Mutating a nanobody against a RidA family protein

The starting design is a 122-residue nanobody (VHH), modelled against a RidA family protein. Structures and changes in binding all come from computation, with nothing measured.

Target: MKNIIHDIGVASQIGKYSDAVEAPSTSRLLFLSGTPGLTSDGHLPESFEGQAEQAWRNILALLERAAMGPEHLVKISQYLIRPEDISRYPPIRAKWLGDHRPASMLVVIPALVRPDFLIEIEAFAVAPR

Starting nanobody: QVQLQESGGGLVQAGGSLRLSCAASGNISGKNWRGWYRQAPGKERELVAGIANDGSTFYADSVKGRFTISRDNAKNTVYLQMNSLKPEDTAVYYCAVIIIRGYSADSYDAYWGQGTQVTVSS

Folding the sequences together gives this model.
Amino acid sequence: MKNIIHDIGVASQIGKYSDAVEAPSTSRLLFLSGTPGLTSDGHLPESFEGQAEQAWRNILALLERAAMGPEHLVKISQYLIRPEDISRYPPIRAKWLGDHRPASMLVVIPALVRPDFLIEIEAFAVAPR
Amino acid sequence: QVQLQESGGGLVQAGGSLRLSCAASGNISGKNWRGWYRQAPGKERELVAGIANDGSTFYADSVKGRFTISRDNAKNTVYLQMNSLKPEDTAVYYCAVIIIRGYSADSYDAYWGQGTQVTVSS
């Protein structure tokens, strides 16, 4: 069974994501905790671009642990701190997400749990059993 | 539609320099990001350098201080000046243009070049 994309025409006015993604009830589910651009040994890149790259690398590593890939993402939430980083994010998003169109939220918020985190990404993925 | 044409790659000795160019044809008016990625055999494609719409630049740590990105908006061209080249810089270098459509960072069109080979011999 494949996911069903529901489109009401709002997402297409805004960006490269789906208005909604519906998964079959028989899917296995993966809930990815929000991840900053922090490596498993605690290294944090200084730049927004470095942190965004690492955050996506962490997501792909988690997907791989579950025998999934970026095509299995159904929902992503992207939390940025600085409005000026909005224009720096698309090349990284485009590289890691390609043509996939999960449901998506992107917001600029006042802070993340650590003041040096510039981005955090939360995700949901599904795959056939 | 936007078409990208890269030039300036080739073979160079360690310590040498190369300048890559990427000319864009078609409509790139509006906010855009331009930059360079590279991919060595068996490695993931990595972001090397970028220039954001406001002119601010990014460099990967592995090239900082040695590479300089610049743009000529009148020619729709982005350049990568690569100095002090090392064998580990050997890769296919890809130009990218991201046209930003509106306020959301997930609202863009992405265009990729065909790639140009850079080979740094020791």

Numbering runs sequentially along each chain, with no antibody scheme. The nanobody lies along the target's helical stretch from Ile86 to Trp96. CDR1 and the framework cover Pro91 and Lys95, CDR2 meets Arg88 and Glu49, and CDR3 sits between that stretch and the segment from Ile14 to Tyr17. Mutations are always in the nanobody, and each round builds on the best design so far, the parent.

Round 1. Asp54 to Gln in CDR2, with Ser104 to Thr in CDR3. Asp54 forms a salt bridge with the target's Arg88, while Ser104 only grazes its Ile14 and Ile86. If these mutations were made, binding would probably be badly compromised. No reliable pose emerges. Losing the charge opposite Arg88 may matter, but the mutations cannot be separated.

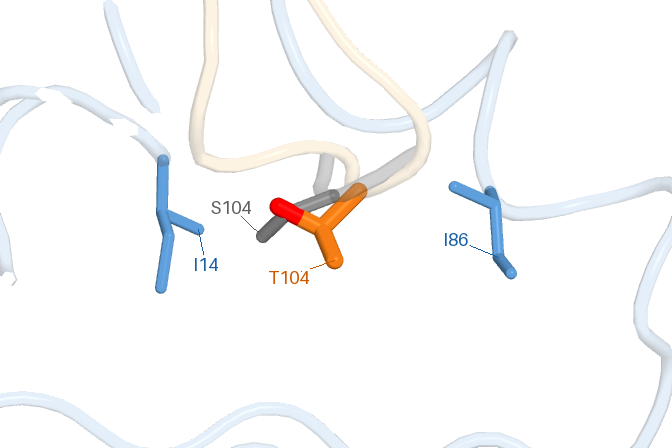
Ser104 to Thr near the target's Ile14 and Ile86, with the old side chain gray, the new one orange and target residues blue. Throughout, dashed lines are the polar contacts of just the one model drawn; the description keeps to bonds found in a majority of the models.

Round 2. Asp106 to Gln and Tyr108 to Phe, both in CDR3. Asp106 pairs backbones with the target's Lys16, packs against Tyr17, salt-bridges Arg93 and hydrogen-bonds to the target's Ser104. Tyr108 rests on the target's Lys16, Pro90, Arg93 and Ala94, hydrogen-bonding to Lys16 and Arg93. Predicted binding goes down, and the pose is uncertain. Removing a charge and a hydroxyl together may leave Arg93 poorly partnered.

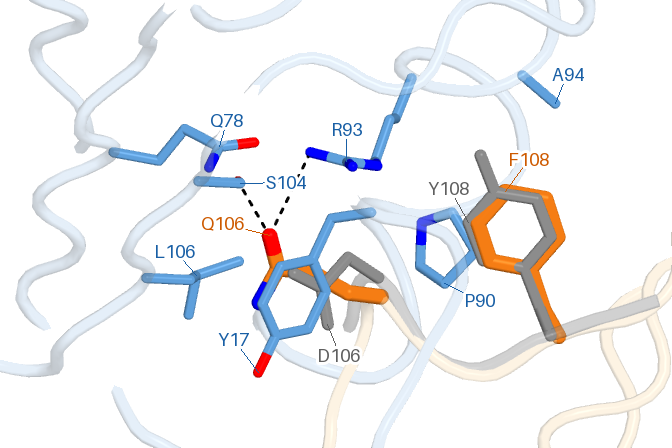
Asp106 to Gln and Tyr108 to Phe around the target's Tyr17, Pro90, Arg93 and Ala94.

Round 3. Lys31 to Leu in CDR1, where the lysine has no lasting target contact. The mutant is predicted to bind far less avidly than the parent. It has no dependable pose, and the contacts do not explain the loss.

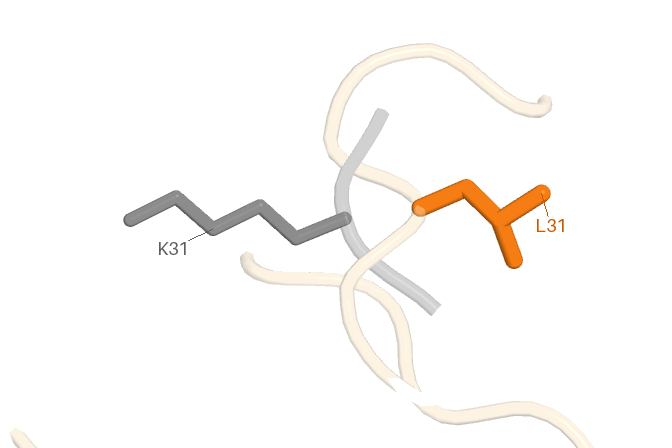
Lys31 to Leu, with no target residue near enough to draw.

Round 4. Ala105 to Tyr and Tyr108 to Trp. Ala105 tucks against the target's Ile86, Tyr89 and Pro90, and Tyr108 lies across Lys16, Pro90, Arg93 and Ala94. In the model, the change seems to hurt a great deal. The nanobody cannot be placed with confidence, perhaps because one or both larger rings crowd CDR3 off the helix.

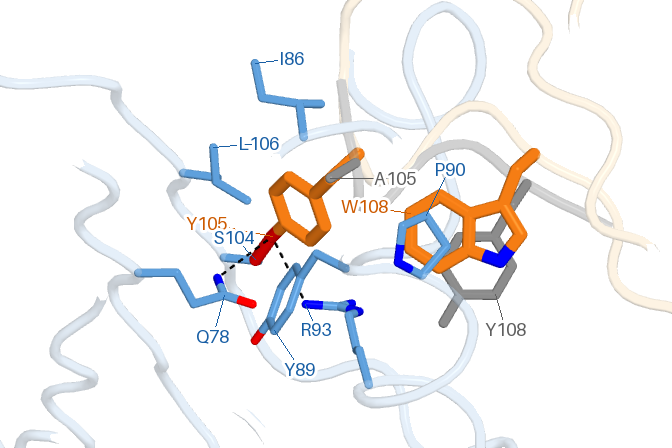
Ala105 to Tyr and Tyr108 to Trp beside the target's Ile86, Tyr89, Pro90 and Arg93.

Round 5. Asp106 to Tyr and Ser107 to Phe. Asp106 holds the target's Lys16 backbone and Arg93, and Ser107 hydrogen-bonds to the backbone of its Ile14. The pair is expected to weaken the complex. No clear pose results, and aromatic rings may be too bulky for this polar spot. The starting design remains the parent.

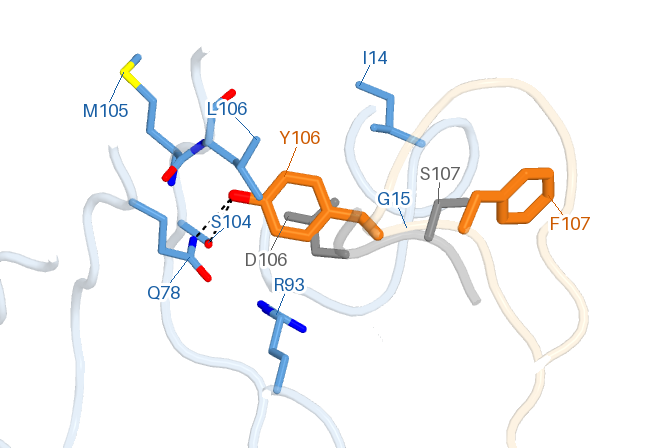
Asp106 to Tyr and Ser107 to Phe near the target's Ile14, Gly15 and Arg93.

Round 6. Ala52 to Phe and Ser56 to Asp in CDR2. Ala52 just brushes the target's Ser87 and Arg88, and Ser56 hydrogen-bonds to Arg88. For this variant, predicted affinity improves, making it the parent. Phe52 packs against Ser87 and Arg88, while Asp56 takes over the Arg88 salt bridge from Asp54. Framework residues Glu44, Arg45 and Leu47 gain packing on the target's Trp96, Lys95 and Ile92, respectively. A ring alongside an arginine and a carboxylate at its tip make a plausible fit, though neither mutation is tested alone.

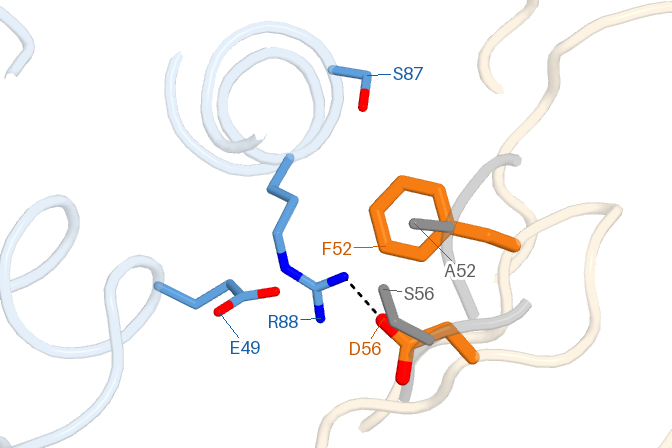
Ala52 to Phe and Ser56 to Asp with the target's Glu49, Ser87 and Arg88.

Round 7. Ile100 to Thr in CDR3. In this parent, Ile100 only skims the target's Ser87 and Pro90. With this mutation, binding would probably be compromised. Thr100 packs against Pro90, but the nanobody's Phe52 loses Ser87. The smaller, more polar side chain may support the neighbouring packing less well.

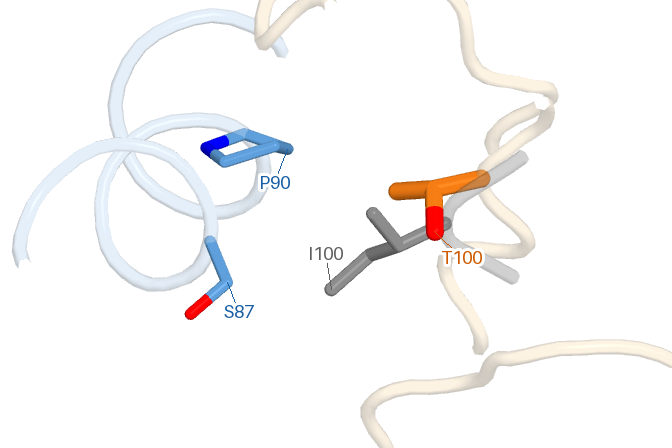
Ile100 to Thr beside the target's Ser87 and Pro90.

Round 8. Phe58 to Lys in CDR2, with Tyr108 to Leu. Phe58 leans on the target's Glu49. Tyr108 keeps its packing and here hydrogen-bonds to the target's Arg93 and Ala94 backbone. Computed binding goes down sharply, with no trustworthy pose. Lysine might suit a neighbouring glutamate, but the pair removes aromatic surface from separate patches, and either loss could be responsible.

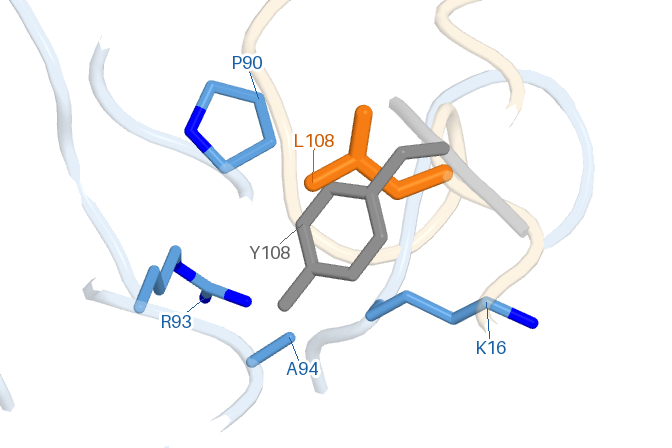
Tyr108 to Leu, laid onto the parent's pose, with the target's Lys16, Pro90, Arg93 and Ala94.

Round 9. Phe58 to Tyr, at the ring resting on the target's Glu49. This mutant is predicted to bind more avidly than the parent, and replaces it. Tyr58 packs against the target's Ser47 as well as Glu49, although the nanobody's Ala105 loses Pro90. The hydroxyl probably extends the ring's reach and suits this polar edge, but no new hydrogen bond appears.

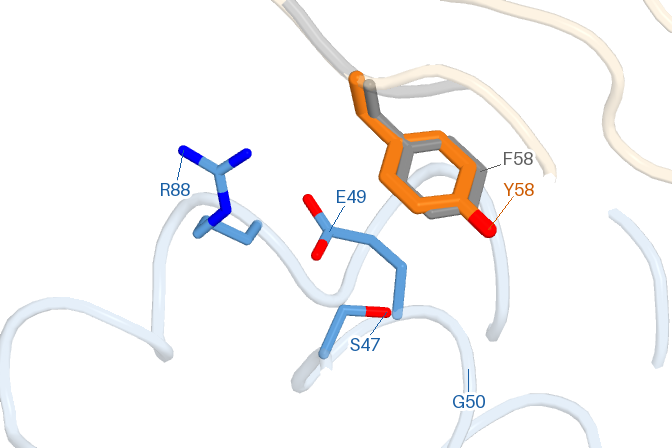
Phe58 to Tyr near the target's Ser47, Glu49, Gly50 and Arg88.

Round 10. Tyr103 to Arg in CDR3, where the tyrosine hardly reaches the target's Ile86. The change seems to do essentially nothing to predicted binding. Arg103 makes the same glancing contact, suggesting a peripheral position. The parent keeps Tyr103.

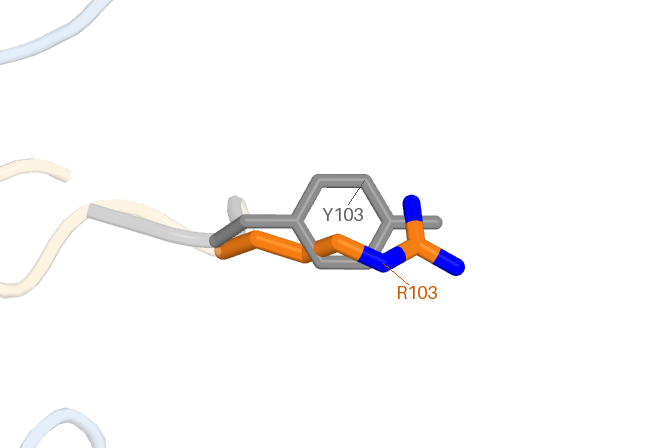
Tyr103 to Arg, with no target residue within drawing range.

Round 11. Arg34 to Met in CDR1, with Asp106 to Ser. Arg34 has no stable target contact, while Asp106 touches the target's Lys16 backbone and Tyr17 and salt-bridges Arg93. The pair is expected to strengthen the complex, and both mutations carry forward. Met34 also stays off the target. Ser106 gives up the salt bridge, keeps the backbone bond and packs against Gly15 and Lys16. The nanobody's Ile100 settles onto Pro90, while its Tyr108 loses hydrogen bonds to Lys16 and Arg93. A small side chain may fit the target's loop more closely, though Met34 could be contributing indirectly.

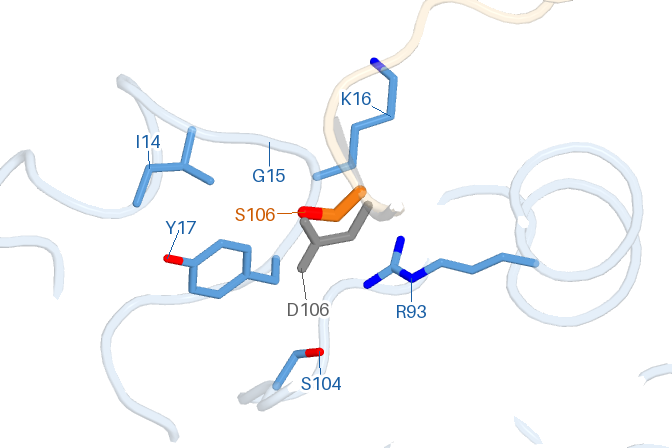
Asp106 to Ser among the target's Gly15, Lys16, Tyr17 and Arg93.

Round 12. Ala105 to Asp and Ala110 to Gly in CDR3. Ala105 sits against the target's Ile86 and Tyr89, and Ala110 lightly touches its Ala94. For this variant, modelled affinity declines steeply. Asp105 salt-bridges the target's Arg93, hydrogen-bonds to Gln78 and packs against Tyr89, Arg93 and Leu106. Gly110 has no steady contact, and the nanobody's Asp109 loses its salt bridge with Lys16. Burying a charge among hydrophobic residues may cost more than the new bonds repay, and glycine may loosen the loop.

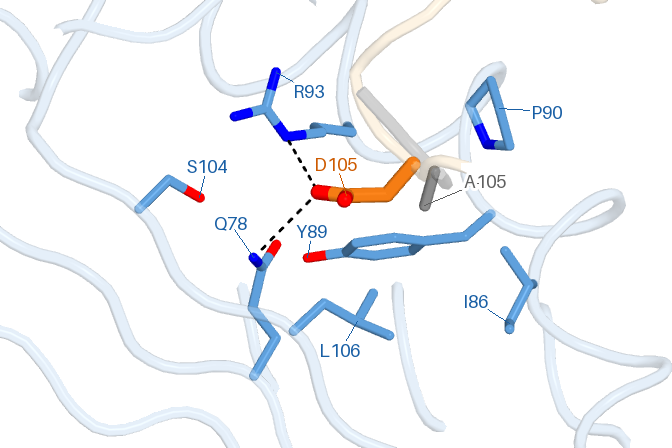
Ala105 to Asp surrounded by the target's Gln78, Tyr89, Arg93 and Leu106.

Round 13. Ile100 to Phe. The isoleucine now packs against the target's Pro90. With this mutation, binding would probably suffer greatly. Phe100 reaches Ser87 as well as Pro90, and the nanobody's Ala105 and Tyr108 regain contacts, but its Leu47 loses the target's Glu53 and Ile92. The ring may tilt the framework away. Together with round 7, this suggests a preference for a medium-sized aliphatic residue.

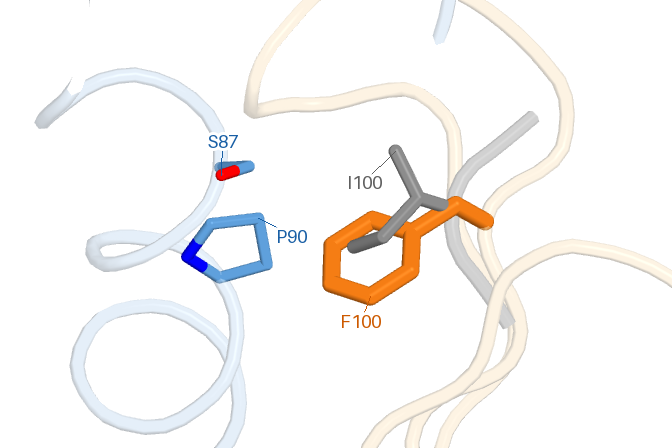
Ile100 to Phe beside the target's Ser87 and Pro90.

Round 14. Tyr58 to Pro and Ser106 to Asn. Tyr58 covers the target's Ser47 and Glu49, and Ser106 lies along its Gly15 and Lys16. Predicted binding drops a long way, leaving no convincing pose. Proline removes the ring and may distort the backbone, though asparagine could share the blame.

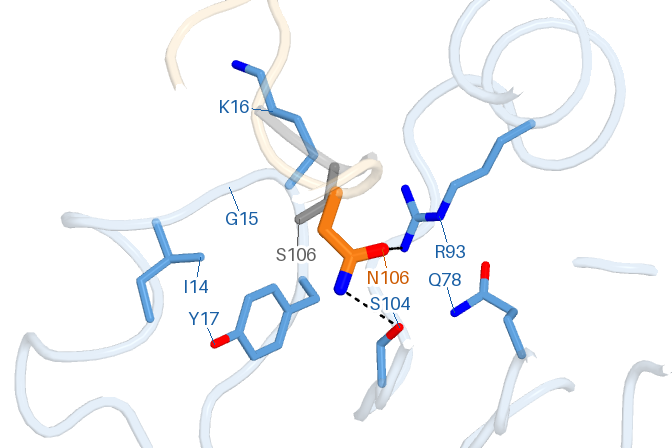
Ser106 to Asn near the target's Gly15, Lys16, Tyr17 and Arg93.

Round 15. Asp56 to Gly and Ser106 to Asn. Asp56 salt-bridges the target's Arg88, and Ser106 hugs its Gly15 and Lys16. The mutant is predicted to bind less avidly than the parent. Gly56 makes no steady contact. Asn106 keeps the Lys16 backbone bond, packs against Tyr17 and Arg93, and hydrogen-bonds to Arg93, as Tyr108 does again. Meanwhile the nanobody's Leu47 loses Glu53 and its Tyr58 loses Ser47. The gains at Arg93 apparently fail to offset these losses and the missing salt bridge.

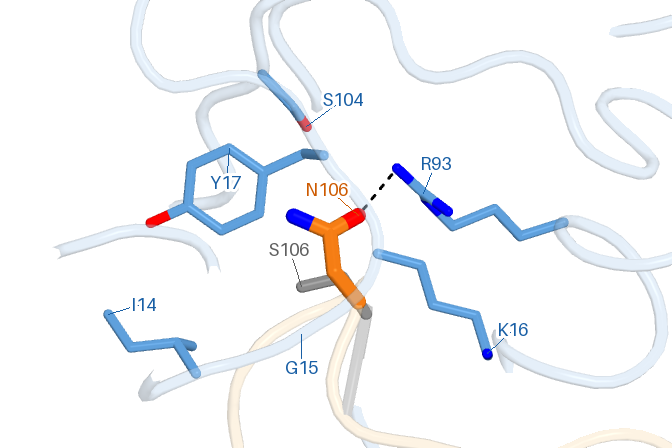
Ser106 to Asn with the target's Lys16, Tyr17, Arg93 and Ser104.

The best design comes from round 11 and carries Arg34 to Met, Ala52 to Phe, Ser56 to Asp, Phe58 to Tyr and Asp106 to Ser. It has a confidently modelled interface and is predicted to bind far better than the start.

Final nanobody: QVQLQESGGGLVQAGGSLRLSCAASGNISGKNWMGWYRQAPGKERELVAGIFNDGDTYYADSVKGRFTISRDNAKNTVYLQMNSLKPEDTAVYYCAVIIIRGYSASSYDAYWGQGTQVTVSS

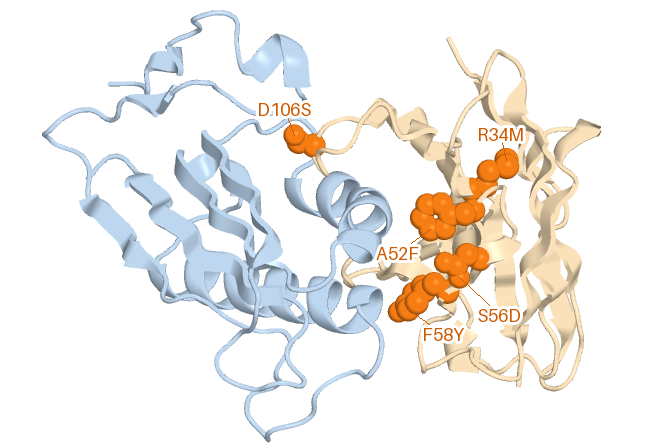
The final complex, target pale blue and nanobody pale orange, with mutated side chains as orange spheres.

For CDR2, the predictions favor an aromatic residue at 52 paired with an acid at 56 around the target's Arg88, and tyrosine at 58 over its Ser47 and Glu49. The nanobody's Trp33, Ile98 and Ile100 supply hydrophobic cover for the target's Pro90 and Pro91, while framework Tyr37, Arg45, Leu47 and Trp112 hold the helix through Lys95. Lys31 is worth keeping, and in the final model it hydrogen-bonds to the target's Ser87.

In CDR3, the favored pattern is small residues at 105 to 107, tyrosine at 108 over the target's Pro90 and Ala94, and Asp109 opposite its Lys16. Much of that evidence comes from paired mutations, so individual assignments are tentative. The predictions argue against bulk or charge at 105, threonine or phenylalanine at 100, losing the ring at 58, and chasing bonds to the target's Arg93 at the expense of the rest of the interface.